A nanobody against ribosome-binding factor A

The target is ribosome-binding factor A from Enterobacterales: MVDYLYRQLKIANELKRQISNILQQNISDPRINKFITVTDLLILKDLSFAKIFIMLPYKEEISNNLKETIHYLNNTTGYIRYILKKRILLHNIPKLIFYPDFSLERGRYISNIIKNILKKNM

The starting nanobody, numbered sequentially along its chain: DVQLVESGGGLVQAGGSLRLSCAASGFDFEFDYMYWGRQAPGKGREWVSGISPVGGSRAYASSVKGRFTISRDNAKNTLYLQMNNLKPEDTALYYCAKLDVGPYDFDFYWGQGTQVTVSS

Modelled complex:
């Protein structure tokens, strides 16, 4: 494993831990599910962006809360980065993009999300 | 420009196998979750399988679990679907997909699809 890959993994793991904490402790919007799980965090080689993958409890994902949560988080990244700057000793905090995690074995549920997206485009 | 180009579809007898490929370009393939979906005649599009960026996590619709295997080659920017023990109900247009996340919502970006037809 090359040194820059090891450094990126260390940064990604620390960012994942801190972002998980921020979502639990520092986000107080009553419309946002408190049981957001950060399932993965991937950082680009140049440390310019971090992709954060999240999921909600299965029942909450059915209620269309996932889209609202992704929208809210992606409009809150400035605040999250502000908190991260105070907690993490990095030269620059990567820009953040939140993604839903659809890698779980929930085929019927995921097919329903796909159908709902197509209906909105009609 | 994001492009997803599926290939490997065709006509096959029930019980047979096919391997689908999806050539990806215009984005950082190795940093995205990738998916297969399908659309049978007269039906809505459904999710078939998904795979994490490094391939450590894989998921399947219950109708294909045990018969289909998703995989990826990040060096070649290519997604695969190995389909074994094919059944007539697997007949569909198969699409590869990625999520496109915007400031207001997210949606799937779909390829053009490759036709799989399974005869009795």
């Amino acid at each position: 494993m090359v040194d820059y890959l090891y450094r990126q993994l260390k940064i990604a793991n620390e960012l994942k831990r801190q972002i998980s904490n921020i979502l639990q402790q520092n986000i107080s919007d009553p419309r946002i599910n408190k049981f957001i799980t950060v399932t993965d965090l991937l950082i680009l080689k140049d440390l310019s962006f971090a992709k954060i993958f999240i999921m909600l409890p299965y029942k909450e994902e059915i209620s269309n809360n996932l889209k609202e949560t992704i929208h809210y988080l992606n409009n809150t990244t400035g605040y999250i980065r502000y908190i991260l700057k105070k907690r993490i000793l990095l030269h620059n905090i990567p820009k953040l993009i939140f993604y839903p995690d659809f890698s779980l074995e929930r085929g019927r549920y995921i097919s329903n999300i796909i159908k709902n997206i197509l209906k909105k485009n009609m | 420009d994001v492009q997803l180009v599926e290939s490997g579809g065709g006509l096959v007898q029930a019980g047979g196998s096919l391997r689908l490929s999806c050539a990806a370009s215009g984005f950082d393939f190795e940093f995205d979750y990738m998916y297969w979906g399908r659309q049978a005649p007269g039906k809505g599009r459904e999710w078939v399988s998904g795979i994490s960026p490094v391939g450590g996590s894989r998921a399947y619709a219950s109708s294909v679990k045990g018969r289909f295997t998703i995989s990826r080659d990040n060096a070649k920017n290519t997604l695969y679907l190995q389909m074994n023990n094919l059944k007539p109900e697997d007949t569909a247009l198969y699409y590869c997909a990625k999520l496109d996340v915007g400031p207001y919502d997210f949606d799937f970006y779909w390829g053009q699809g490759t036709q799989v037809t399974v005869s009795s």

All structures here are modeled, and every effect on binding is predicted rather than measured.

The first design makes the CDR3 substitutions P103D and F108L, and predicted binding is weaker. Originally, the backbone of binder P103 hydrogen-bonds to target H71 and N75, while binder F108 rests against target F102, I114 and I117. Leucine may cover this hydrophobic patch less well, but the variant cannot be placed reliably, so its contacts are unknown. The starting design remains the current lead.

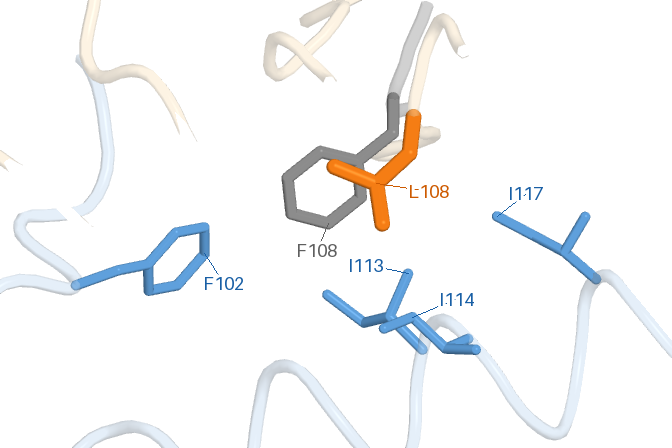
F108L near target F102, I114 and I117, with the old side chain gray, the new one orange and target residues blue. The close-ups each come from a single predicted structure, whose polar contacts are dashed; some don't hold up in repeat predictions, and the text doesn't count them.

Combining F31Q with F108Y is computed to be unfavorable. In CDR1, binder F31 lies against target L44, and its backbone hydrogen-bonds to target K51. Both substitutions bring polar groups to nonpolar contacts, a possible cost that the uncertain model cannot confirm. Neither is kept.

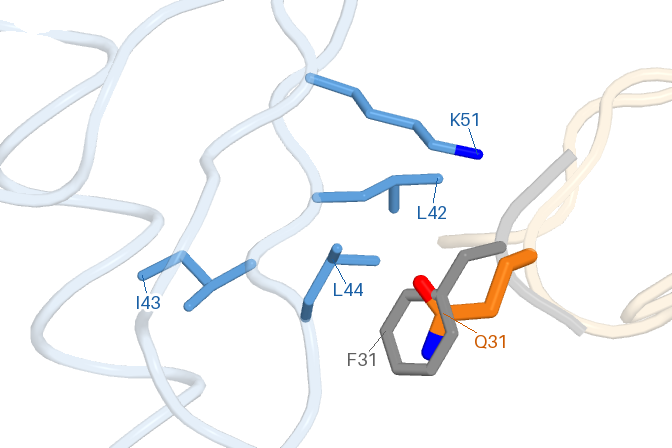
F31Q beside target L42, I43, L44 and K51.

F31L with Y33R is expected to hurt. The ring of binder Y33 lies against target F53, D101 and S103, so this design removes aromatic contacts at both CDR1 positions. No dependable arrangement emerges to show what replaces them, and the current lead stands.

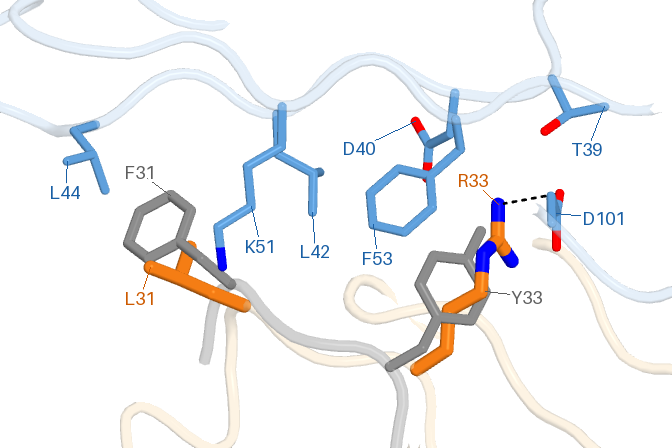
Y33R and F31L near target D40, L44, F53 and D101.

With D28N, R58T and F108W, computed binding goes up. Binder positions 28 and 58 only graze the target before and after. Binder W108 keeps contact with target F102 and I117, though not I114, while binder V101 reaches target I70 and binder P103 loses its hydrogen bonds. The broader ring plausibly suits the hydrophobic patch, but its contribution is not isolated. All three substitutions enter the current lead.

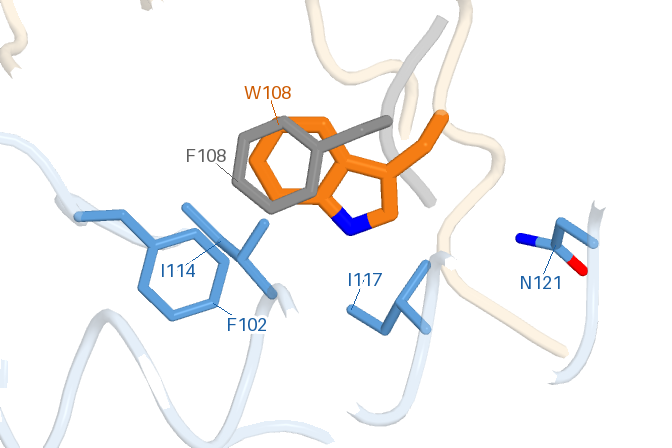
F108W beside target F102, I114, I117 and N121.

G56S and D107E are predicted to be tolerated, with essentially no change. Neither binder position holds a lasting target contact in the current lead or the variant, which probably explains why an added hydroxyl and a longer acid matter so little. They are not carried forward.

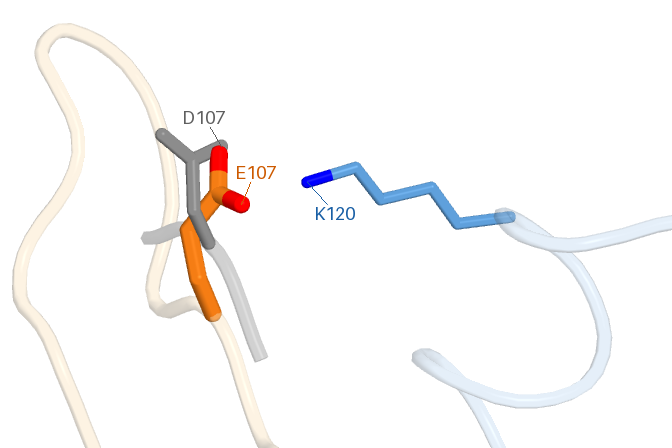
D107E with target K120.

Pairing P53A in CDR2 with Y104P in CDR3 is computed to be favorable. Binder A53 touches target L42 as proline did, and binder position 104 goes from brushing target H71 to having no stable contact. The gains appear at binder Y33, which now hydrogen-bonds to target D40 and lies against D40 and L42. Removing one proline and adding another may let the loops settle differently. This design becomes the current lead.

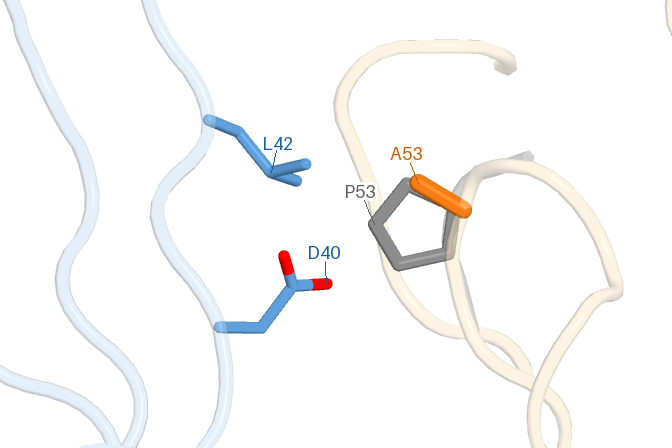
P53A near target D40 and L42.

Y33R together with L99I leaves predicted binding about the same. Binder R33 forms salt bridges with target D40 and D101 but gives up the tyrosine's contacts with target L42 and S103. Binder I99 adds target Y99 to the leucine's partners, P100 and F102. Gains and losses may cancel, and the current lead is unchanged.

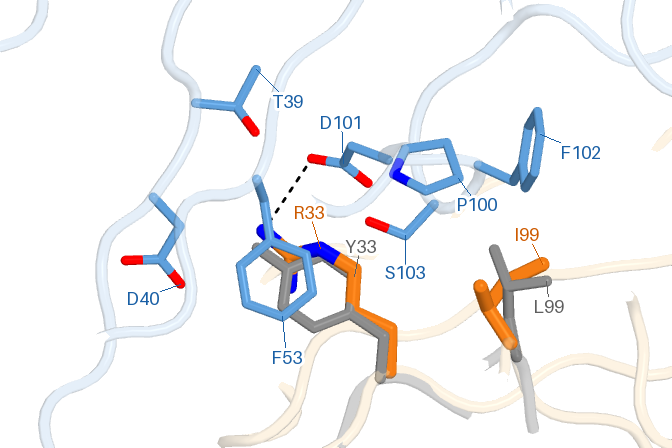
Y33R and L99I among target D40, F53, P100, D101 and F102.

For F31Y with A53V, predicted binding is much weaker. In the current lead, binder F31 nestles among target L42, I43, L44, F49 and K51. Tyrosine gains a hydrogen bond to the target K45 backbone but packs only against L44. Binder V53 still touches target L42, while binder Y33 loses packing against target D40 and L42. Either the hydroxyl or the bulkier valine could be displacing CDR1, and both are dropped.

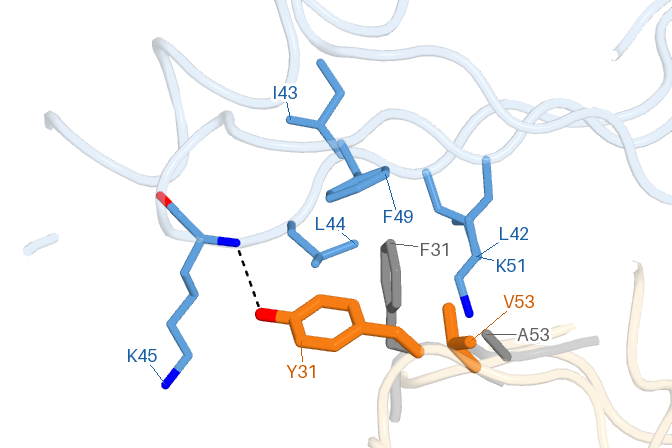
F31Y and A53V near target L42, L44, K45 and F49.

On its own, L99I is predicted to be advantageous. Isoleucine again reaches target Y99, and binder Y35 and W47 gain hydrogen bonds to the target F102 backbone, although some contact with target L42 is lost. Branching closer to the backbone seems to fit this surface better. The result also suggests that Y33R offset this benefit earlier. L99I joins the current lead.

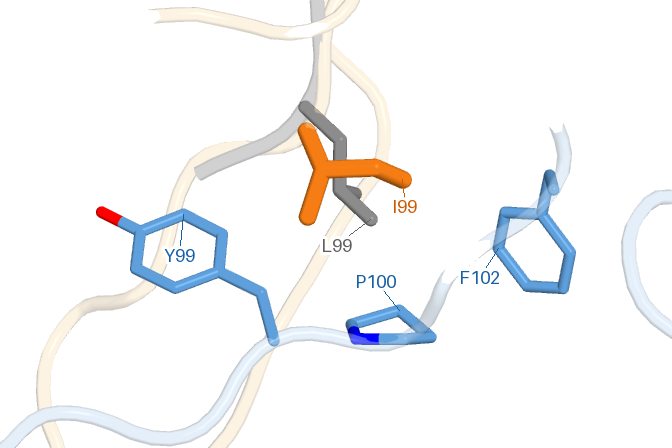
L99I beside target Y99, P100 and F102.

Computed binding goes down sharply with F31L and P104G. Binder L31 keeps target L44 but loses I43 and the backbone hydrogen bond to K51. In the current lead, binder P104 has come to rest against target H71, N74 and N75, with a backbone hydrogen bond to N74, whereas glycine only skims H71. Losing the proline ring probably removes packing surface and loosens CDR3. The pair is set aside.

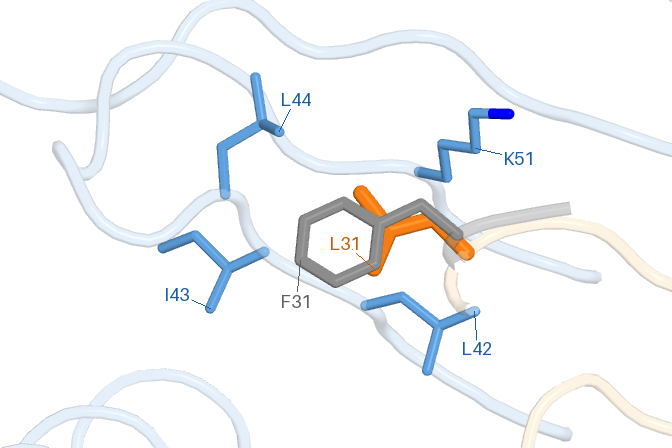
F31L with target L42, I43, L44 and K51.

The single substitution Y33D is predicted to be highly damaging and is not kept. Binder Y33 hydrogen-bonds to target D40 and lies across D40, F53, D101 and S103. Aspartate retains only the packing with F53 and puts a negative charge near target D101. Charge repulsion and lost ring surface are the likely causes.

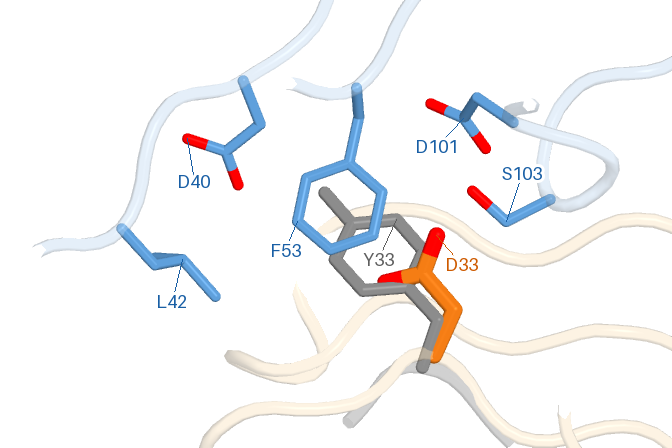
Y33D among target D40, F53, D101 and S103.

F31E with Y35F is expected to hurt greatly. Binder E31 keeps target L44 and the backbone bond to K51, but loses I43 and brings charge to a largely nonpolar spot. Binder F35 still touches target F102 but lacks the hydroxyl to bond with its backbone, and binder W47 loses its bond there too. Either substitution could be responsible, and the current lead stays.

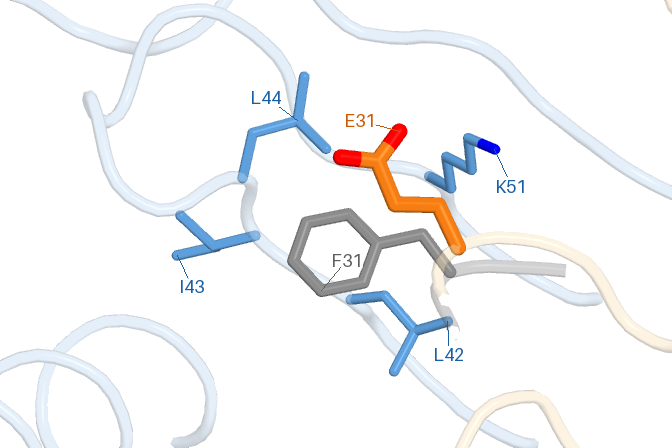
F31E near target L42, I43, L44 and K51.

Made in the current lead, the pair F31L and Y33R is computed to be strongly unfavorable. Binder L31 touches target L44 and K51 but loses I43 and its backbone hydrogen bond. Binder R33 forms a salt bridge with target D101 while losing D40 and S103. A complementary charge apparently does not replace the fit of tyrosine, and the design is discarded.

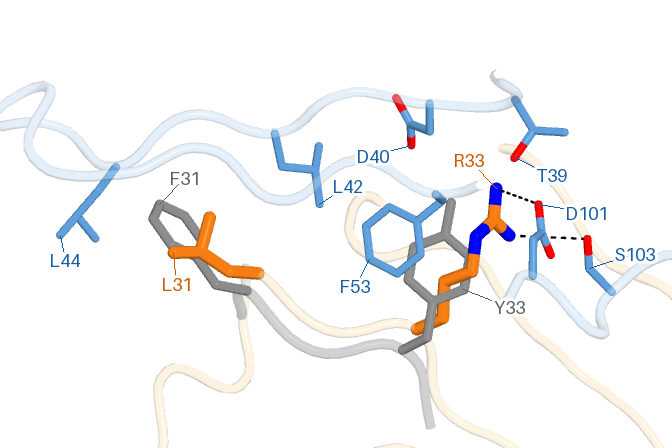
Y33R and F31L beside target D40, L44, F53, D101 and S103.

F31L alone is predicted to be tolerated, with no clear gain or loss. Leucine loses target I43 but preserves the L44 contact and the backbone bond to K51. This points to P104G and Y33R, alone or in concert with leucine, as the sources of the large predicted losses in those pairings. The current lead retains F31.

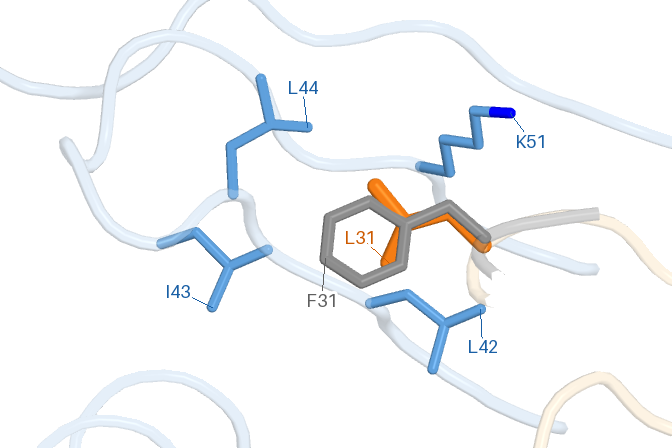
F31L next to target L42, I43, L44 and K51.

With Y35L, A59I and F106I, predicted binding is far weaker. In the current lead, binder Y35 bonds to the target F102 backbone, and binder A59 fits against target S103, L104 and E105. Binder F106 sits among target L66, K67, I70, P100, F102 and I117. Removing the rings and enlarging the alanine could spoil this fit, but the variant has no trustworthy placement to show how. None of the three is adopted.

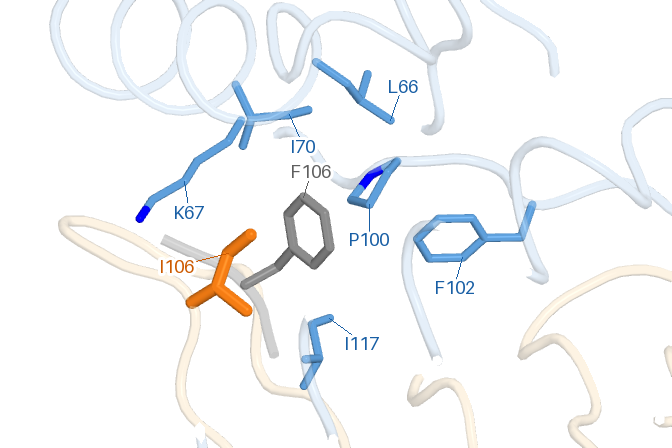
F106I among target L66, K67, I70, P100, F102 and I117.

The best design overall carries D28N, P53A, R58T, L99I, Y104P and F108W. Its predicted binding is far stronger than that of the starting nanobody, and its interface is modeled with moderate confidence.

Its sequence is: DVQLVESGGGLVQAGGSLRLSCAASGFNFEFDYMYWGRQAPGKGREWVSGISAVGGSTAYASSVKGRFTISRDNAKNTLYLQMNNLKPEDTALYYCAKIDVGPPDFDWYWGQGTQVTVSS

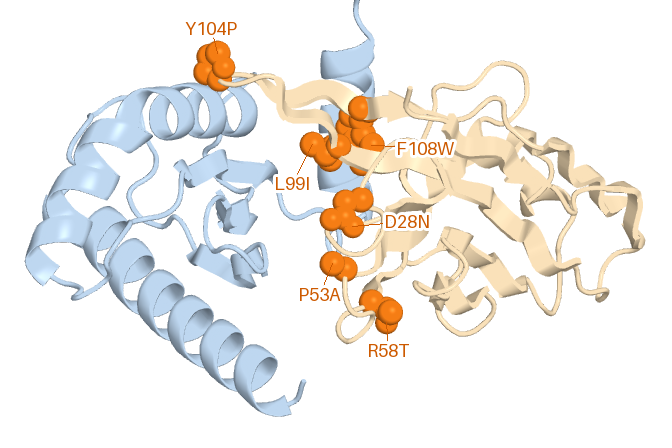
The whole final complex, with the target pale blue, the binder pale orange and side chains that differ from the start as orange spheres.

The predictions favor a binder that surrounds target F102 with aromatic and hydrophobic side chains: Y35, I99, F106 and W108, with Y35 and W47 also bonding to the F102 backbone. Isoleucine at 99 is the only gain isolated by a single substitution, while the support for Y35, F106 and W108 comes from combined changes. Binder R45, W47 and W110 extend the contact along the target helix from G107 to L118. Binder D32 and K65 pair with target K51 and E105, respectively, though none of these supporting positions is varied.

At binder position 33, the predictions prefer tyrosine, which offers a ring to target F53 and a hydrogen bond to target D40. Binder position 31 suits phenylalanine or leucine against target L44. Proline at 104, against the target helix bearing H71 and N74, is favored together with a small alanine at 53.

The predictions argue most directly against aspartate at binder position 33, near the target's acidic residues, and by comparison against arginine there and glycine at 104. Polar residues at 31, valine at 53 and removal of the Y35 hydroxyl or the rings at 106 and 108 also warrant caution, although each appears only alongside other substitutions.